Side-chain recognition between a minibinder and NapD

The target is NapD from Bacillaceae, or possibly one domain of it: MVISSFIAEFTQKERERVRTELEEFSGVEIHKVIDNTKFILTLEKRTLDESYKTADRMSKISGLTHLCLVYTNFEDEVAGHSQAET

The starting design is a 94-residue minibinder: QSIVSEIYKKQKEIMEELLKEKGLEVEEVVDMTLVDEETGEERDVRIVKAIKRGPNGVENAYMLVFFLDEDYWELALEAIEIAEKKVEERRARQ

In silico complex, binder last:
Amino acid sequence: MVISSFIAEFTQKERERVRTELEEFSGVEIHKVIDNTKFILTLEKRTLDESYKTADRMSKISGLTHLCLVYTNFEDEVAGHSQAET
Amino acid sequence: QSIVSEIYKKQKEIMEELLKEKGLEVEEVVDMTLVDEETGEERDVRIVKAIKRGPNGVENAYMLVFFLDEDYWELALEAIEIAEKKVEERRARQ
């Protein structure tokens, strides 16, 4: 399980549209709205690769001016690396 | 000599204290500039690789990105705290 956090930045006019599109992604949760121009959000996925792919898609949302990765854990990568490498 | 230099020093101290409170050990720190390929906008960042040790050795590894821009720095700390709380809640359910 990989949990990442982001700061998403947008103009006030785009806030509700950006929120709606972000929330369509599985594993996304918006935790805070700042100045009506930023969200703090988390993304939960099974693997780091899925997290990267999802973040890449999120970054293409129209009206989003920045999507900045702030934190990611590697818990599953460290504690129980699968020996069946994919 | 400059106010900017003092801000970076203060940010480093707060970062180290937060990591210590969370039981994280710093393994690597890299300062770099990220460039938006479309706009050319530059942002200075500090990337921190950290680990959490438990009774059986390394339990977790983390990559933390701190924006050295004052406007984002406090938001980054809050985003880290939120994510760590969620990780702990998920572990507690397993």
């Amino acid at each position: 399980m990989v949990i990442s956090s982001f700061i998403a930045e947008f103009t006030q006019k785009e806030r509700e549209r950006v929120r709606t599109e972000l929330e369509e992604f599985s594993g996304v949760e918006i935790h805070k709205v700042i100045d009506n121009t930023k969200f703090i959000l988390t993304l939960e996925k099974r693997t780091l690769d899925e997290s990267y792919k999802t973040a890449d898609r999120m970054s293409k949302i129209s009206g989003l001016t920045h999507l900045c990765l702030v934190y990611t854990n590697f818990e599953d990568e460290v504690a129980g690396h699968s020996q069946a490498e994919t | 000599q400059s106010i900017v230099s003092e801000i970076y020093k203060k940010q480093k101290e707060i970062m180290e204290e937060l990591l210590k409170e969370k039981g994280l050990e710093v393994e690597e720190v890299v300062d770099m500039t990220l460039v938006d390929e479309e706009t050319g906008e530059e942002r200075d960042v500090r990337i921190v690789k950290a680990i959490k040790r438990g009774p059986n050795g390394v339990e977790n590894a983390y990559m933390l990105v701190f924006f050295l821009d004052e406007d984002y720095w406090e938001l980054a700390l809050e985003a880290i705290e939120i994510a760590e709380k969620k990780v702990e809640e998920r572990r507690a359910r397993q």

The site lies mainly on the target's β-strands. The binder's third strand pairs with one of them through backbone hydrogen bonds, from binder A61, M63 and V65 to target F74, T72 and V70. The binder's second helix lies across the sheet, meeting both nonpolar and charged side chains.

All structures and binding effects described here are predicted by computation, and none has been measured. Each mutant is compared with its parent, the best design up to that point. Residues belong to the binder unless identified as the target's.

In the L75Y + I82V mutant, binding is predicted to be weaker than in the parent. Both positions lie on the second helix, where L75 rests against target I34 and K38, and I82 against target H31. The mutant has no reliably modelled binding mode, so crowding by tyrosine and loss of reach with valine remain conjectures.

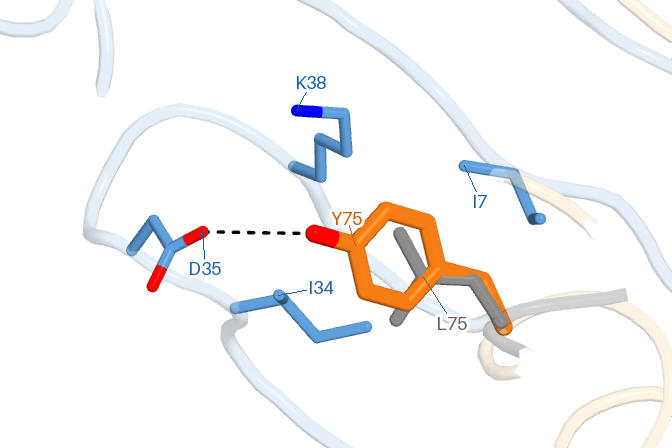
L75Y near target I7, I34, D35 and K38, with the old side chain gray, the new one orange and target residues blue. Throughout, dashed lines are the polar contacts of just the one model drawn; some don't hold up in repeat predictions, and the text doesn't count them.

As a result of E78S + A83P, predicted affinity decreases. In the parent, E78 forms a salt bridge with target K32 and touches target I40, while A83 meets target Y71. Serine lacks the charge, and proline tends to disrupt a helix. Either could be responsible, but the mutant's placement is too uncertain to tell.

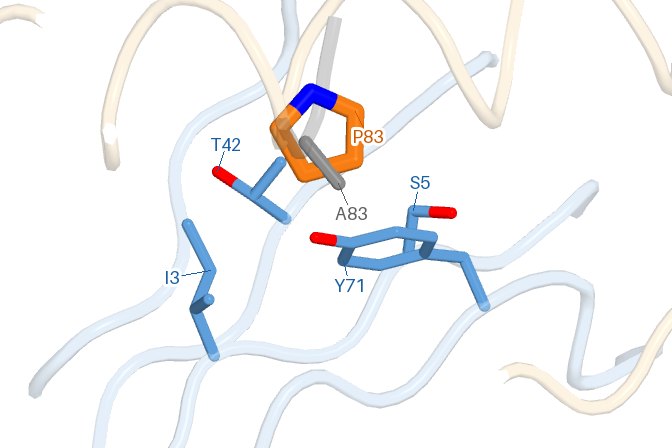
A83P near target I3, S5, T42 and Y71.

Against the parent, L64F + L75K likely loses on binding. The substitutions enlarge a strand residue that touches target Y71 and put a positive charge where leucine meets target I34 and K38. Crowding and repulsion are both plausible, though again no dependable complex emerges.

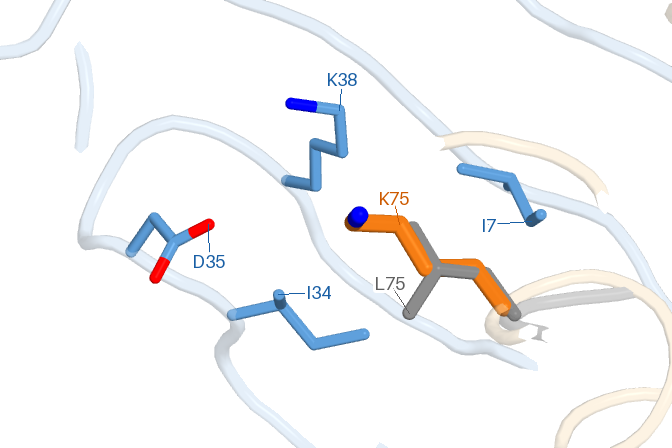
L75K near target I7, I34, D35 and K38.

The F67Y + D71E pair boosts predicted affinity for the target. On the third strand, Y67 keeps phenylalanine's contact with target C68 and adds a hydrogen bond to the backbone of target L69. On the second helix, D71 has no lasting partner, whereas the longer E71 reaches target K38 to form a salt bridge, despite approaching the like-charged target D35. Either addition may account for the gain, and both are carried forward in the new parent.

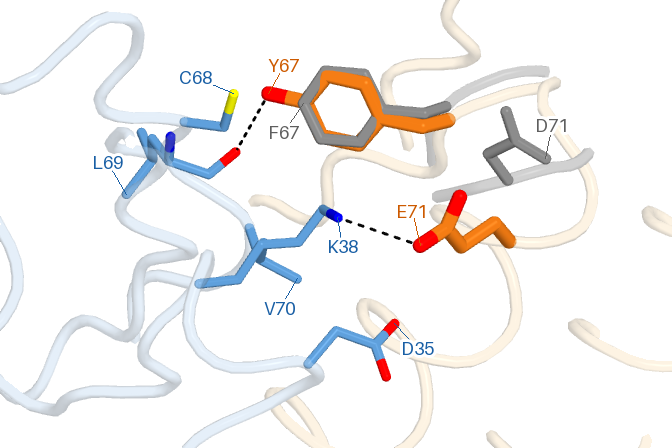
F67Y + D71E with target D35, K38, C68, L69 and V70.

With E84F, predicted binding goes up sharply. Both side chains lie against target Y71 from the second helix, but phenylalanine offers a flat, nonpolar face and probably avoids the cost of shielding a carboxylate from water. The gain comes even though R43 loses its hold on target H66. This mutant becomes the parent.

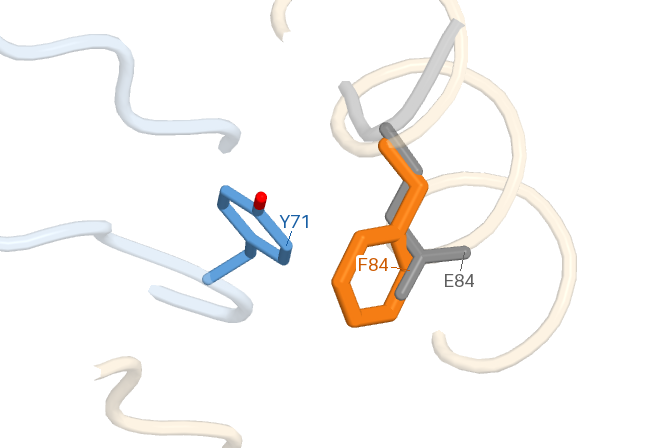
E84F with target Y71.

For E13K + E70N, the likely result is no change in binding. Position 13 on the first helix and position 70 on the second make no sustained contact with the target before or after, which presumably explains why their charges matter little. The parent is retained.

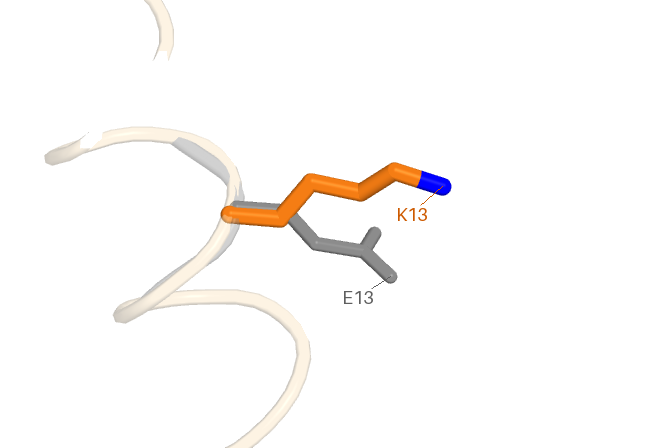
E13K, with no target residue close enough to be drawn.

In the E38K mutant, the modelled interaction is about as strong as in the parent. Neither glutamate nor lysine engages the target from this loop. Contacts shift elsewhere with no clear net effect, and the substitution is not kept.

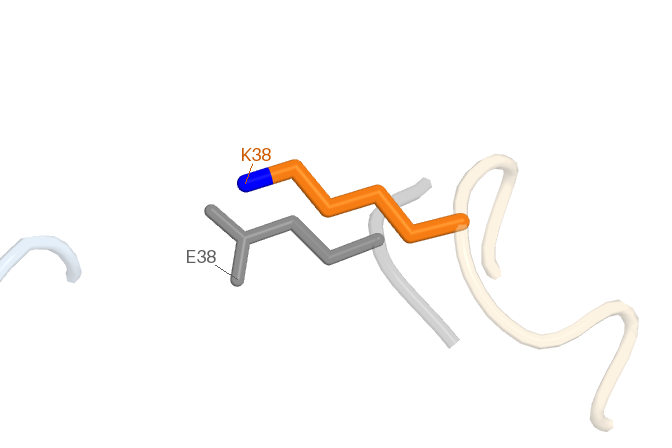
E38K, with no target residue within drawing range.

As a result of Y62R + V87A, computed affinity decreases. On the third strand, R62 keeps tyrosine's contacts with target Y71 and N73 and adds a hydrogen bond to the former. On the second helix, V87 reaches target I3 and Y71, whereas alanine only grazes target I3. K86 also loses its hydrogen bond to target T42. Reduced nonpolar contact may outweigh the new bond, although neither substitution is tested alone.

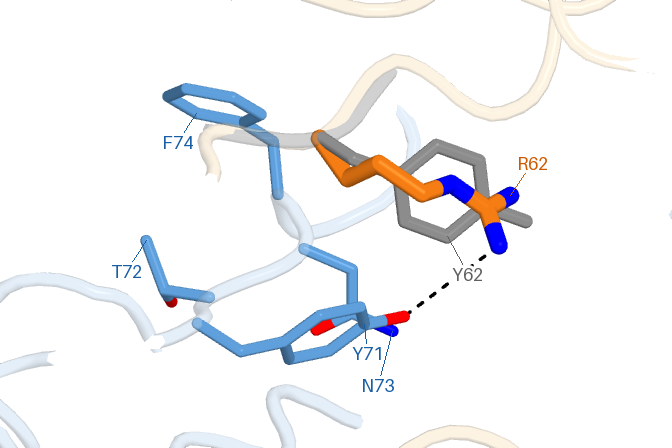
Y62R with target Y71, T72, N73 and F74.

Against the parent, A61E likely ties on binding. Glutamate still touches target F74, but the backbone hydrogen bond to that residue disappears. New hydrogen bonds from D36 to target H66 and from N60 to target E75 may compensate. Alanine stays.

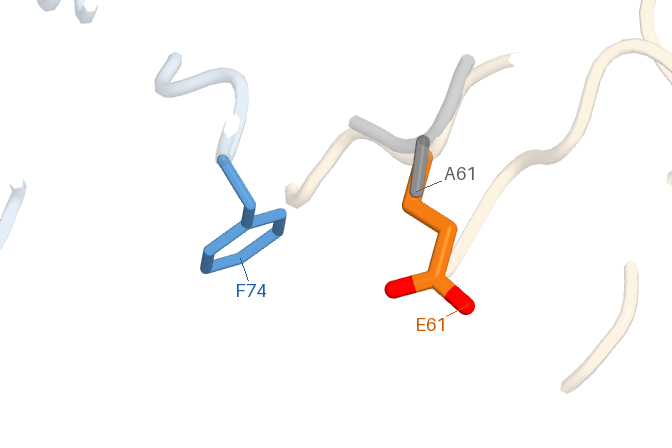
A61E with target F74.

The G54S substitution is predicted to leave affinity essentially intact. This loop position has no persistent target contact with either residue, so the added hydroxyl has no evident partner there. The parent is unchanged.

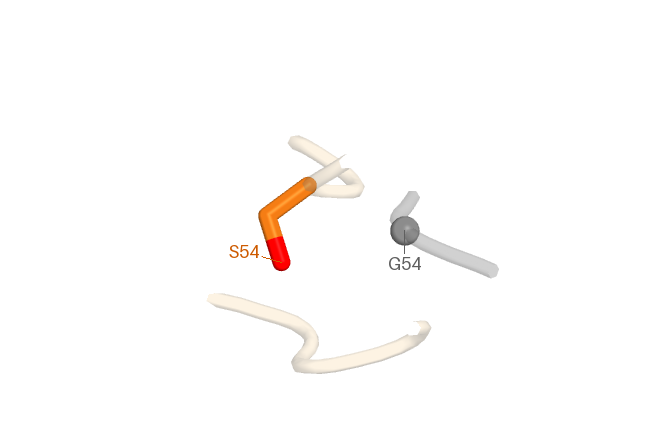
G54S, with the old binder overlaid on the new pose and no target residue near enough to be drawn.

With A79L, predicted binding stays about level. A79, on the second helix, touches target V70 and hydrogen-bonds through its backbone to target S5. Leucine spreads across target S5, F6, I40 and V70, but that hydrogen bond goes, as do contacts from Y67 to target L69 and from L75 to target K38. The extra bulk seems to trade some contacts for others, and it is not adopted.

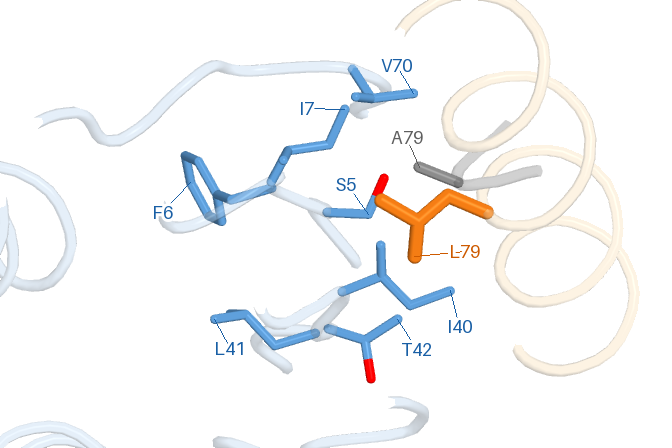
A79L with target S5, F6, I7, I40, L41, T42 and V70.

For F84M, the likely result is worse binding. Methionine still meets target Y71, so the mere presence of a contact does not explain the difference. Taken with the earlier glutamate, this suggests that a rigid ring fits the target tyrosine better than a flexible chain, even a nonpolar one.

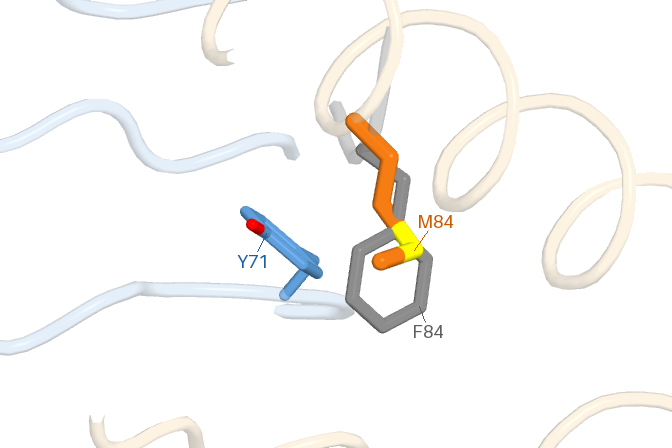
F84M with target Y71.

In the R90K mutant, predicted binding is about as strong as in the parent. Near the end of the second helix, lysine preserves the salt bridge with target E44 and also touches target M1. Either positive side chain appears to serve, and arginine remains.

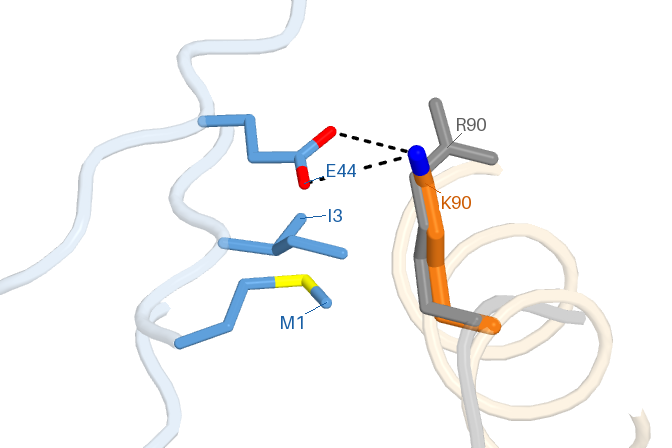
R90K with target M1, I3 and E44.

As a result of Y62M + Y67W, predicted affinity falls steeply. M62 still contacts target Y71 and N73, though without a ring. W67 touches target I7 and C68 but gives up tyrosine's contact and hydrogen bond with target L69. Nearby, V65 loses target L69 and Y72 loses target I7. The larger ring may disturb this end of the strand pairing, but the loss cannot be assigned to one substitution.

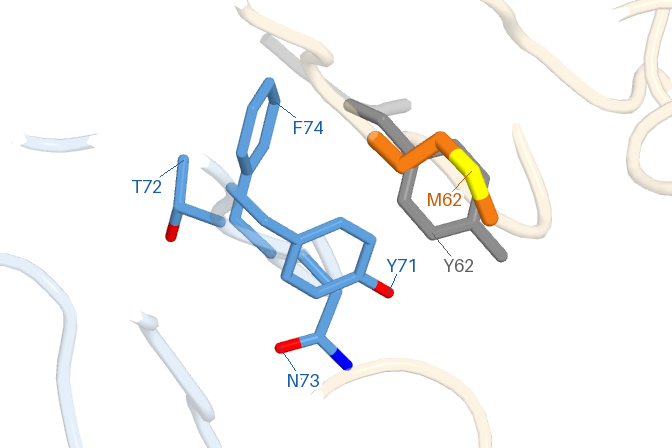
Y62M with target Y71, T72, N73 and F74.

Against the parent, M63F + Y72D likely loses on binding by a wide margin. F63 preserves methionine's backbone bond to target T72 and its contacts with target T72 and F74. On the second helix, Y72 lies against target I7 and K38 and hydrogen-bonds to target E9, whereas D72 keeps none of these. Polar links from E41, R43 and A61 to target H66, E9 and F74, respectively, also vanish. The short aspartate is the likelier cause, although phenylalanine may contribute.

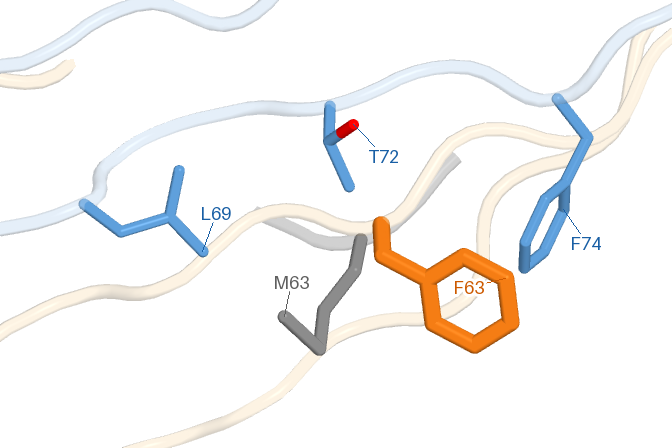
M63F with target L69, T72 and F74.

The R91K substitution is expected to spare affinity for the target. Arginine, at the end of the second helix, forms a salt bridge with target D76, while lysine finds no regular partner. This peripheral ion pair apparently contributes little. The parent stands.

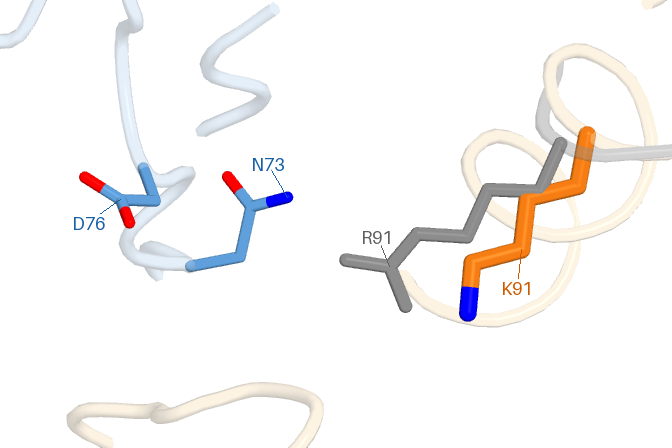
R91K with target N73 and D76.

With E71D + F84Y, predicted binding goes down. Returning to aspartate removes the salt bridge with target K38, while Y84 maintains contact with target Y71. The lost ion pair is a reasonable explanation, but the added hydroxyl may carry a cost of its own.

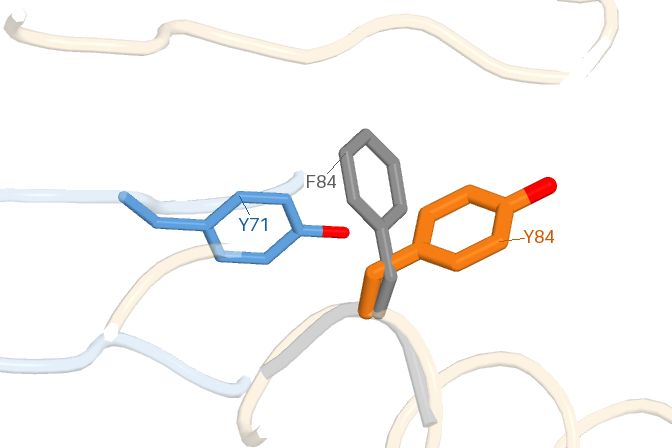
F84Y with target Y71.

For Y62W + L64Y, the likely result is much worse binding. W62 retains target Y71 but loses target N73. Y64 gives up leucine's contact with target Y71 and only brushes target V70, and V87 loses target Y71 as well. Enlarging both strand residues together probably spoils the fit around this tyrosine.

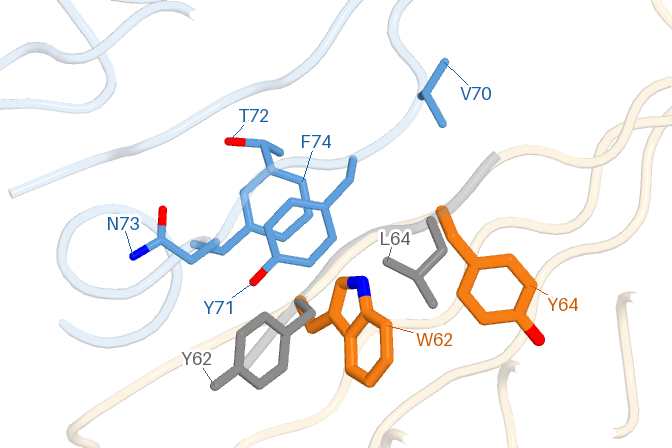
Y62W + L64Y with target V70, Y71, T72, N73 and F74.

The best design overall carries F67Y + D71E + E84F. It is predicted to bind far better than the starting design, with a confidently modelled interface. Its sequence is: QSIVSEIYKKQKEIMEELLKEKGLEVEEVVDMTLVDEETGEERDVRIVKAIKRGPNGVENAYMLVFYLDEEYWELALEAIEIAFKKVEERRARQ

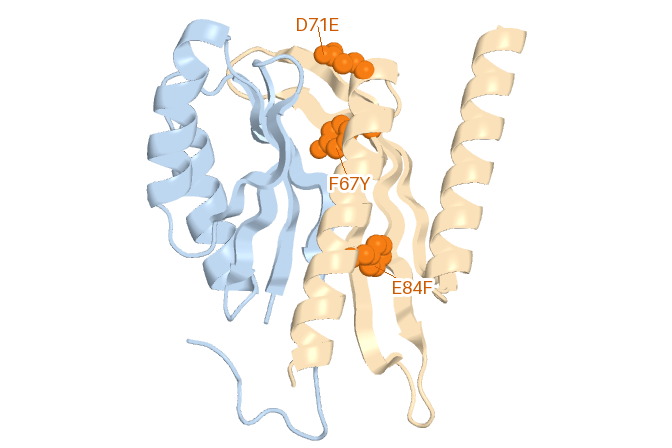
The final complex, with the target pale blue, the binder pale orange and side chains that differ from the start as orange spheres.

The predictions favor a binder that pairs a strand with target V70, T72 and F74 and surrounds target Y71 with largely nonpolar side chains. The clearest preference is for phenylalanine at position 84, over both glutamate and methionine. Y62, L64, I80, A83 and V87 complete that enclosure. Further along, the models favor Y67, which hydrogen-bonds to the backbone of target L69, together with E71, which is long enough to reach target K38. They also support retaining Y72 and L75 over target I7 and K38, although this evidence comes from double substitutions.

Complementary charges line the helix, with E78 facing target K32, K86 facing target E29, and arginine or lysine at 90 facing target E44. The substitutions tried at 13, 38, 54, 61, 70, 79 and 91 bring no clear predicted benefit. The changes to avoid, each seen only within a pair predicted to bind worse, are larger rings at 62, 64 and 67, aspartate at 72, tyrosine or lysine at 75, proline at 83, and shorter side chains at 71, 78, 82 and 87.